Student: The target is the archaeal 50S ribosomal protein L14e.

Target sequence: MLVEPGRVCIKKFGRDAGSMAVITSVGKDGYVNIVTSKRQKERKCNTKHLEFINETVDPKNKDQVNKILGISAQAPKHK

Starting antibody Fv: VH: EVKLVESGGGLVKPGGSLKLSCTASGIIFRFSKMSWVRQIPEKRLEWVASIHVNGNINYPDSVKGRFTISRDNVRNILYLQMSSLRSEDTALYYCARGYAFDYWGQGTLVTVSS VL: DIVMTQAAFSNPVTLGTSASISCRSTKSVEDDDGENDLYWYLQKPGQSPQLLIYQGSTRASGVPDRFSSSGSGTDFTLRISRVEAEDVGVYYCAQGFQLPITFGGGTKLEIK

A model of the two together, with the target as the first chain:
Amino acid sequence: MLVEPGRVCIKKFGRDAGSMAVITSVGKDGYVNIVTSKRQKERKCNTKHLEFINETVDPKNKDQVNKILGISAQAPKHK
Amino acid sequence: EVKLVESGGGLVKPGGSLKLSCTASGIIFRFSKMSWVRQIPEKRLEWVASIHVNGNINYPDSVKGRFTISRDNVRNILYLQMSSLRSEDTALYYCARGYAFDYWGQGTLVTVSS
Amino acid sequence: DIVMTQAAFSNPVTLGTSASISCRSTKSVEDDDGENDLYWYLQKPGQSPQLLIYQGSTRASGVPDRFSSSGSGTDFTLRISRVEAEDVGVYYCAQGFQLPITFGGGTKLEIK
Repeated sequence: MLVEPGRVCIKKFGRDAGSMAVITSVGKDGYVNIVTSKRQKERKCNTKHLEFINETVDPKNKDQVNKILGISAQAPKHK
Repeated sequence: EVKLVESGGGLVKPGGSLKLSCTASGIIFRFSKMSWVRQIPEKRLEWVASIHVNGNINYPDSVKGRFTISRDNVRNILYLQMSSLRSEDTALYYCARGYAFDYWGQGTLVTVSS
Repeated sequence: DIVMTQAAFSNPVTLGTSASISCRSTKSVEDDDGENDLYWYLQKPGQSPQLLIYQGSTRASGVPDRFSSSGSGTDFTLRISRVEAEDVGVYYCAQGFQLPITFGGGTKLEIK
């Protein structure tokens, strides 16, 4: 599975371990930027700390990313 | 539309057992951290259990060894098996999604009384 | 365990004015990246809790911008500008920094 923007992963180690992750950009020397279910601010991450899932999303489509990360807040309560 | 619906609450005697269910729709359940949070009738909220996407599980000491969280990712159901119930376990039990608890169900009432 | 402390009641407020609700933790909830793992919820009468603020100061989707959270470390304040009747309920803070996840005792917002 490719190291690419939009790659769906699970974070293996650290504070966000066990959360979903999406690669937002590929950096240098085995590093990428990710957003996770726990923390939606972009963070630098070593690709060795990611379990790759055979699924991708458009990293620029916030709805697709948020659906994978499970961070959609507040459904309408009416109507 | 996201929908979380708890069920399985009821009246049980101390020392008894009860299994709660939470049916989820409108989310990618297998990619969601899921938790149980209870509300004691006096307004207090207490986290009770979490199950992570990778299968890791956490409990507070107050329920560890007595409660078991589990999930069925095919049927999109979260469970809480409660045993050795005590009067202090009386509460409204919610299921909640994610790290931020961004969706909550309506709750299912568990009453532990002689 | 990290204890989250809130006063049980805010001062009653007049509609259209501002309210502030305080939350204090016994230990810093700031992580090593400088982010506070702090959450605010509103429970309206007869309803389940709903998320207002996560990750210290980020508003949840659909939450009006008159709600804001500030503070760091151990002291946090939820500010509600231009209070409306629909804001009535109990406000809870919570921390996710250290297990067990813990909630404050709730602060009831009342309208004069």

How does this design sit?

Tutor: Every structure and binding outcome here is computed, and nothing is measured. Numbering is sequential along each chain.

Heavy Ile28, Phe31 and Val53 cover a largely hydrophobic patch around target Ile10, Met20, Lys67 and Ile68. The heavy CDR3 loop reaches target Lys38 and the stretch from Gly70 to Gln74. Light Asp31, Asp32 and Asp33 face target Arg15, Arg39 and Arg43.

Student: Light Asp32 pairs with target Arg15. Does mutating light aspartate 32 to glutamate raise, lower or preserve binding?

Tutor: It raises predicted binding, making this candidate the current lead. The glutamate pairs with target Arg39 and Arg43 instead, probably helped by its longer reach.

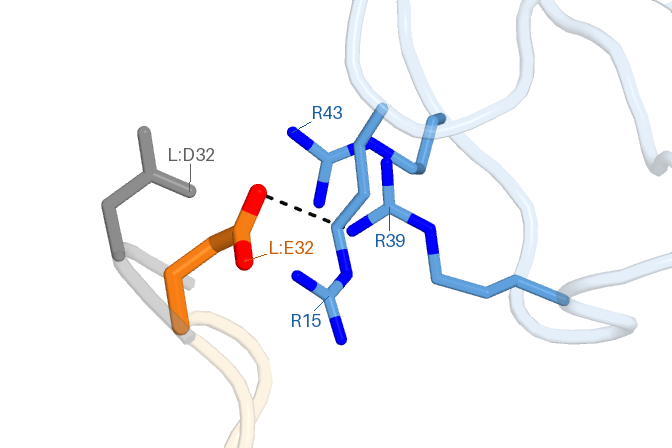
Light aspartate 32 to glutamate, with the old side chain gray, the new one orange, and target Arg15, Arg39 and Arg43 blue. These views use one predicted model apiece and draw its polar contacts as dashes; the text goes by what most predictions agree on, which may be fewer bonds.

Student: Heavy Arg97 rests on target Gly70, and heavy Tyr99 on target Ser19, Ser37 and Lys38. Is the effect of heavy arginine 97 to isoleucine plus tyrosine 99 to glycine positive, negative or null?

Tutor: Strongly negative, as modelled. No reliable pose emerges. Both mutations may remove packing, but their effects cannot be separated here.

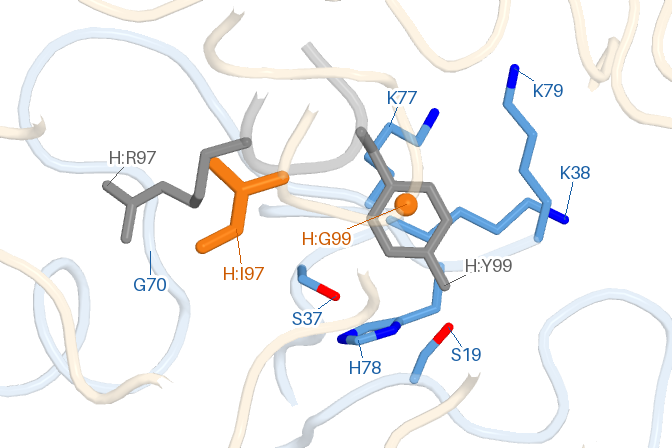
Heavy arginine 97 to isoleucine and tyrosine 99 to glycine, with target residues including Ser19, Ser37, Lys38 and Gly70.

Student: Heavy Ile28 lies against target Lys67. Is binding better with heavy isoleucine 28 to aspartate?

Tutor: No, it is predicted to be far worse, with no dependable placement. The isoleucine may cover the lysine's hydrocarbon stem, a job that suits a short, charged side chain poorly.

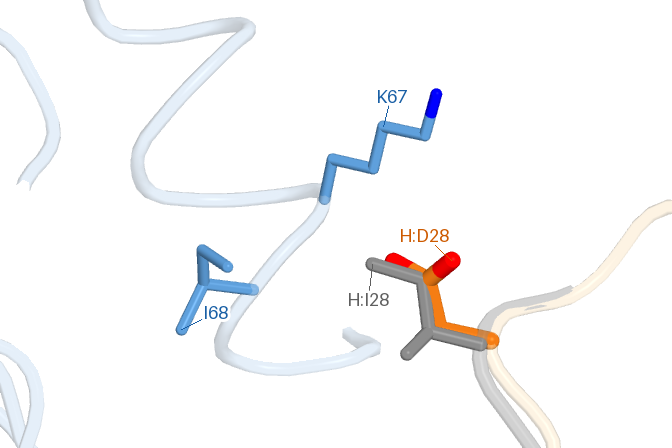
Heavy isoleucine 28 to aspartate, overlaid on the earlier pose, with target Lys67 and Ile68.

Student: How does heavy tyrosine 99 to arginine fare, replacing the ring against target Ser19, Ser37 and Lys38?

Tutor: It fares far worse in the prediction. The arginine still touches target Lys38, but the pose shifts. Its positive charge sits near target Arg15 and Lys38, suggesting repulsion.

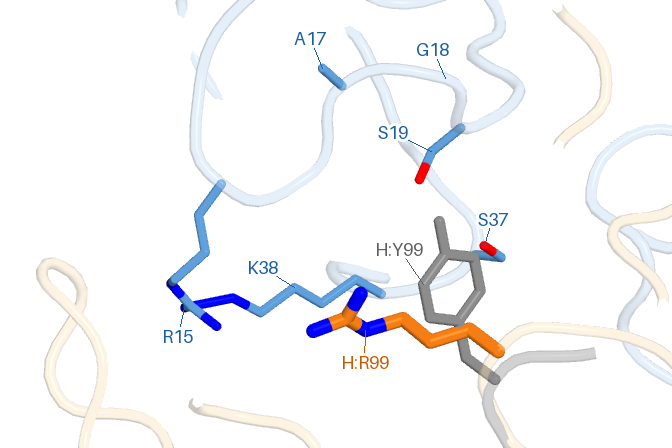
Heavy tyrosine 99 to arginine, with target residues including Arg15, Ser19, Ser37 and Lys38.

Student: Does heavy arginine 97 to leucine, at the contact with target Gly70, raise, lower or preserve binding?

Tutor: It sharply lowers predicted binding and leaves the pose uncertain. Hydrophobic bulk apparently cannot replace arginine's length and polar tip.

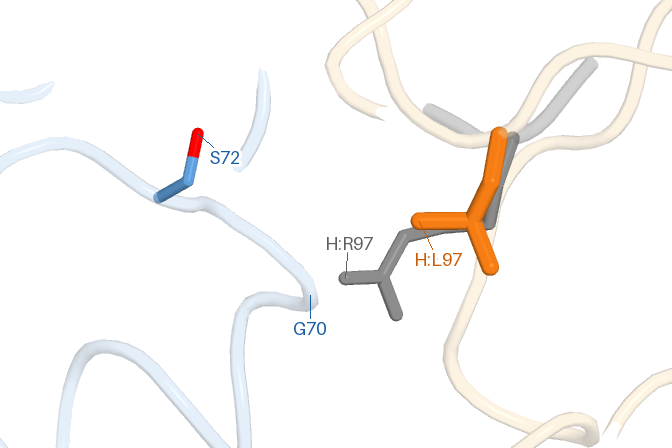
Heavy arginine 97 to leucine, with target Gly70 and Ser72.

Student: Heavy Ala100 has no consistent contact, and light Ser61 grazes target Ala73 and Gln74. What is the effect of heavy alanine 100 to phenylalanine plus light serine 61 to tyrosine?

Tutor: Positive for predicted affinity, so both join the current lead. The phenylalanine lies against target Gln40 and Ile71, and the tyrosine against target Ala73 and Gln74. The rings plausibly fill unused space, though this candidate isolates neither.

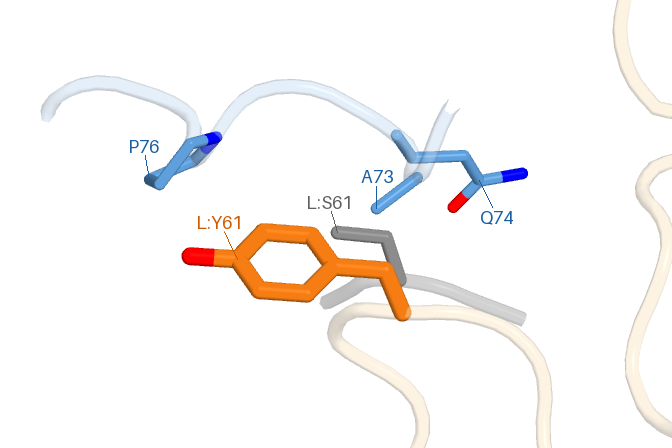
Light serine 61 to tyrosine, with target Ala73, Gln74 and Pro76.

Student: Light Gly96 just brushes target Lys38. Is binding better with light glycine 96 to arginine?

Tutor: No, it is modelled as worse. The arginine finds no stable partner on the target. Extra bulk or positive charge may be unwelcome beside this basic surface.

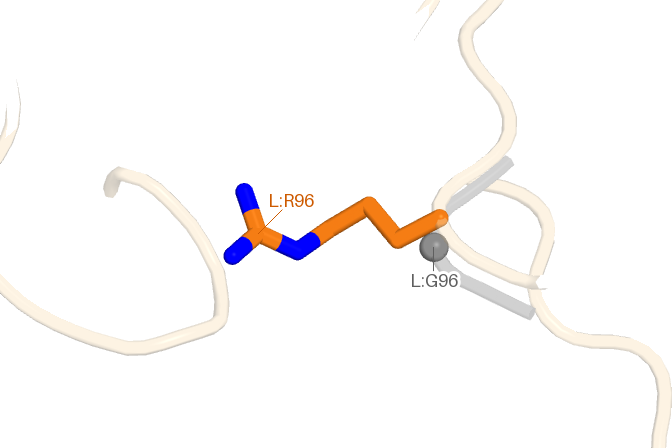
Light glycine 96 to arginine, with no target residue near enough to draw.

Student: Light Tyr54, in the framework, skims target Gln40 and Ile71. How does light tyrosine 54 to aspartate fare?

Tutor: It is predicted to fare worse. The aspartate hydrogen-bonds to target Gln74, but heavy Phe100 loses contact with target Ile71. The tyrosine may support that packing.

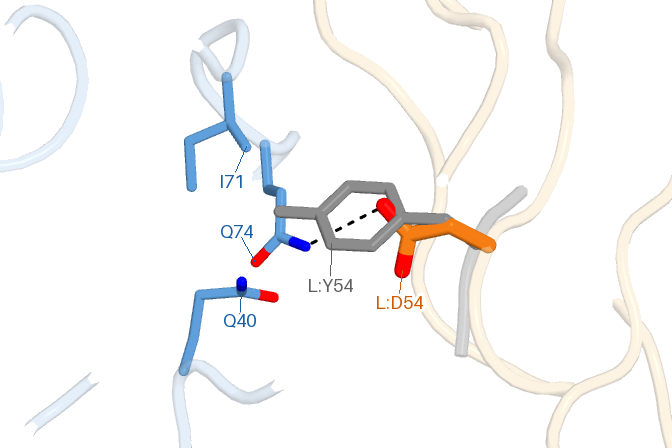
Light tyrosine 54 to aspartate, with target Gln40, Ile71 and Gln74.

Student: Heavy Arg30 pairs with target Glu55, and light Glu32 with target Arg39. What does heavy arginine 30 to valine plus light glutamate 32 to leucine do to binding?

Tutor: It lowers predicted binding. The valine makes no lasting contact, and the leucine only grazes target Arg15. Losing the salt bridges probably matters, though each mutation's share is unknown.

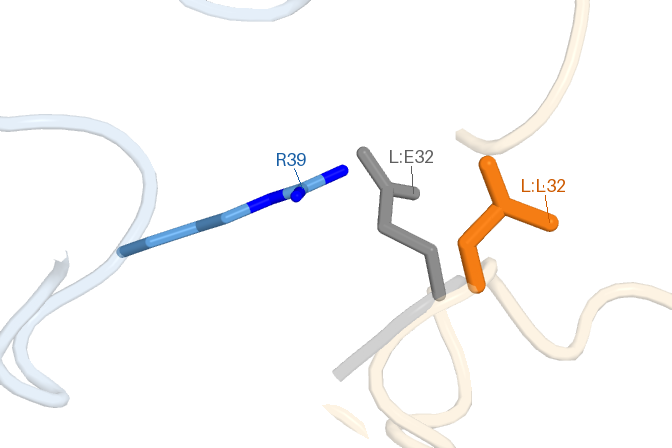
Light glutamate 32 to leucine, with target Arg39.

Student: Heavy Ser32 has no regular target partner. Is the effect of heavy serine 32 to asparagine positive, negative or null?

Tutor: Positive in the prediction, and it enters the current lead. The asparagine merely brushes target Gly70, so the contacts hardly explain the gain.

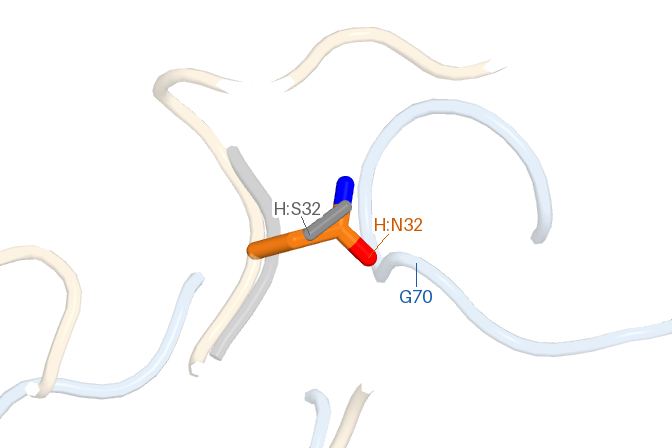
Heavy serine 32 to asparagine, with target Gly70.

Student: Heavy Arg97 now lies along target Gly70 and Ile71, hydrogen-bonding to that glycine's backbone. Is binding better with heavy arginine 97 to alanine?

Tutor: No, it is computed to be far worse. Alanine keeps none of those contacts, probably being too short, and heavy Tyr103 loses its hydrogen bond to target Ser72.

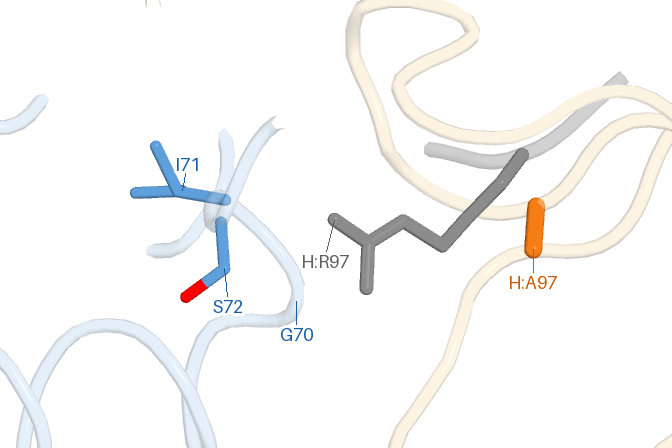
Heavy arginine 97 to alanine, with target Gly70, Ile71 and Ser72.

Student: Heavy Tyr99 still covers target Ser19, Ser37 and Lys38, while light Phe97 meets target Arg15 through packing and a backbone hydrogen bond. How does heavy tyrosine 99 to valine plus light phenylalanine 97 to leucine fare?

Tutor: It fares worse, as modelled, despite new contacts elsewhere. The valine keeps target Ser37 and Lys38 but loses Ser19, and the leucine scarcely reaches target Arg15. Either missing ring could be responsible.

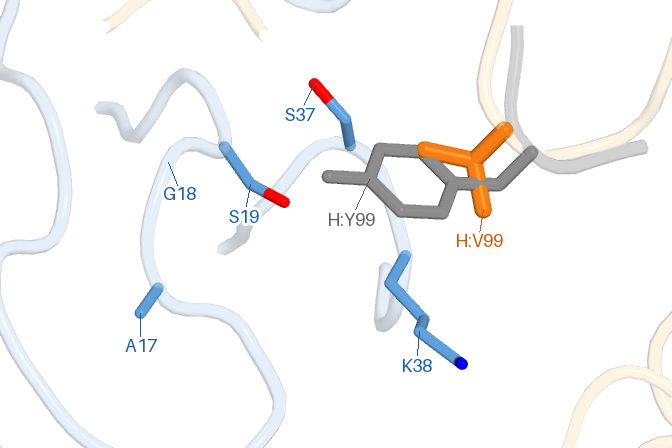
Heavy tyrosine 99 to valine, with target residues including Ser19, Ser37 and Lys38.

Student: Light Tyr61 now rests on target Ala75. Does reverting light tyrosine 61 to serine raise, lower or preserve binding?

Tutor: It lowers expected binding. The serine touches target Ala73 instead, and heavy Arg30 loses its salt bridge. This suggests the tyrosine helps in its own right, perhaps by covering more surface.

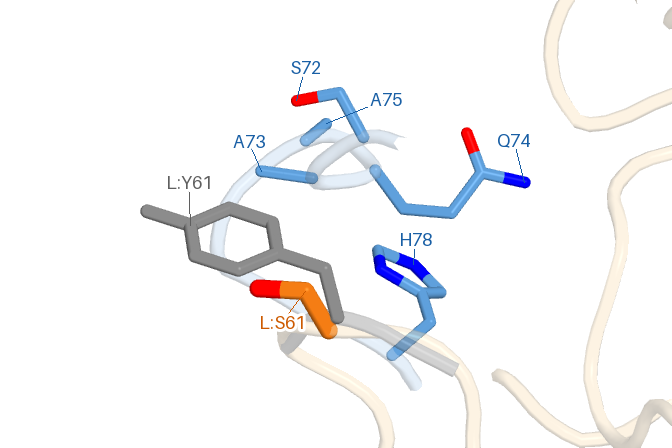
Light tyrosine 61 to serine, with target residues including Ala73, Gln74 and Ala75.

Student: Heavy Asn32 brushes target Gly70, and heavy Arg97 holds target Gly70 and Ile71. What is the effect of heavy asparagine 32 to serine plus arginine 97 to tyrosine?

Tutor: Strongly negative for predicted affinity. The serine has no steady contact, and the tyrosine meets target Gly70 without the backbone hydrogen bond. Earlier candidates suggest both mutations cost something.

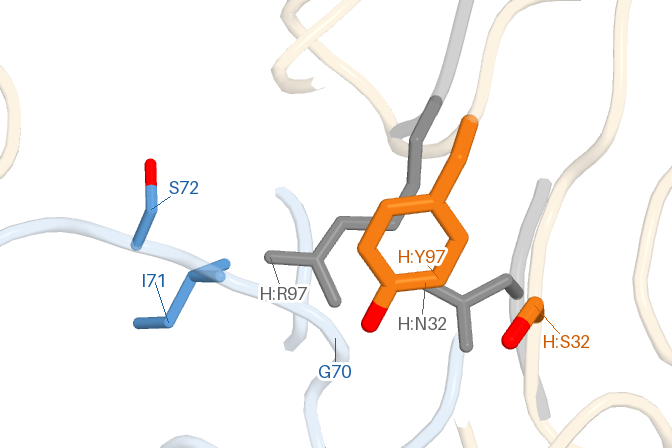
Heavy asparagine 32 to serine and arginine 97 to tyrosine, with target Gly70, Ile71 and Ser72.

Student: Heavy Phe31 sits against target Met20, Glu55 and Ile68, and light Asp37 lightly touches target Lys38. Is binding better with heavy phenylalanine 31 to lysine plus light aspartate 37 to glutamate?

Tutor: No, it is predicted to be far worse. The glutamate's contact remains marginal. The lysine still touches target Met20 and Ile68 and pairs with target Glu55, while heavy Arg30 loses that pairing. Lysine may compete for the charge and cover the patch less well, but neither mutation is isolated.

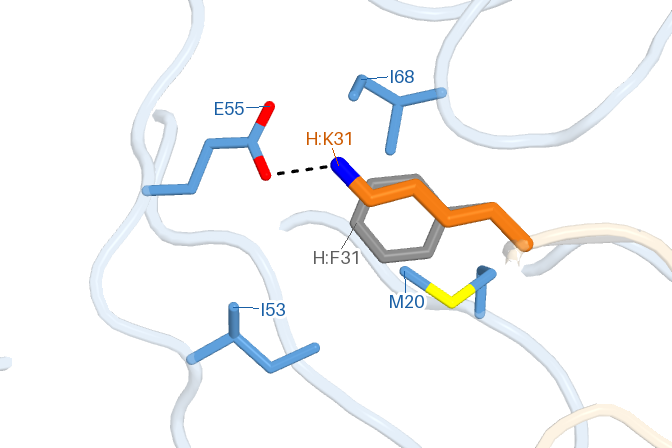
Heavy phenylalanine 31 to lysine, with target Met20, Ile53, Glu55 and Ile68.

Student: Which design is best overall?

Tutor: The one carrying light Glu32 and Tyr61 with heavy Asn32 and Phe100. It is predicted to bind far better than the start, with a confidently modelled interface.

Final sequence: VH: EVKLVESGGGLVKPGGSLKLSCTASGIIFRFNKMSWVRQIPEKRLEWVASIHVNGNINYPDSVKGRFTISRDNVRNILYLQMSSLRSEDTALYYCARGYFFDYWGQGTLVTVSS VL: DIVMTQAAFSNPVTLGTSASISCRSTKSVEDEDGENDLYWYLQKPGQSPQLLIYQGSTRAYGVPDRFSSSGSGTDFTLRISRVEAEDVGVYYCAQGFQLPITFGGGTKLEIK

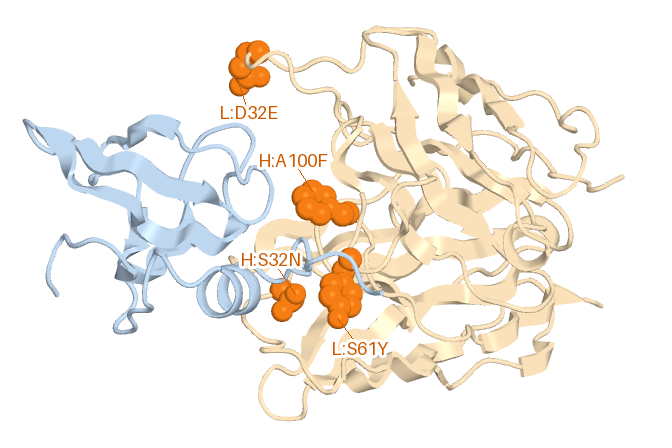
The whole final complex, with the target pale blue, the binder pale orange and side chains that differ from the start as orange spheres.

Student: What does this target want from a binder?

Tutor: The predictions favor arginine at heavy 97 against the backbone of target Gly70, tyrosine at heavy 99 over target Ser19, Ser37 and Lys38, and hydrophobic side chains at heavy 28 and probably 31. They favor acids at light 31 to 33 facing the target's arginines, with glutamate in the middle, and asparagine at heavy 32. Aromatic rings suit light 54 and 61, and probably heavy 100.

They disfavor replacing heavy Arg97, adding positive charge near target Arg15 and Lys38, and trading the side chains at heavy 28 or light 54 for aspartate, even when a new hydrogen bond results.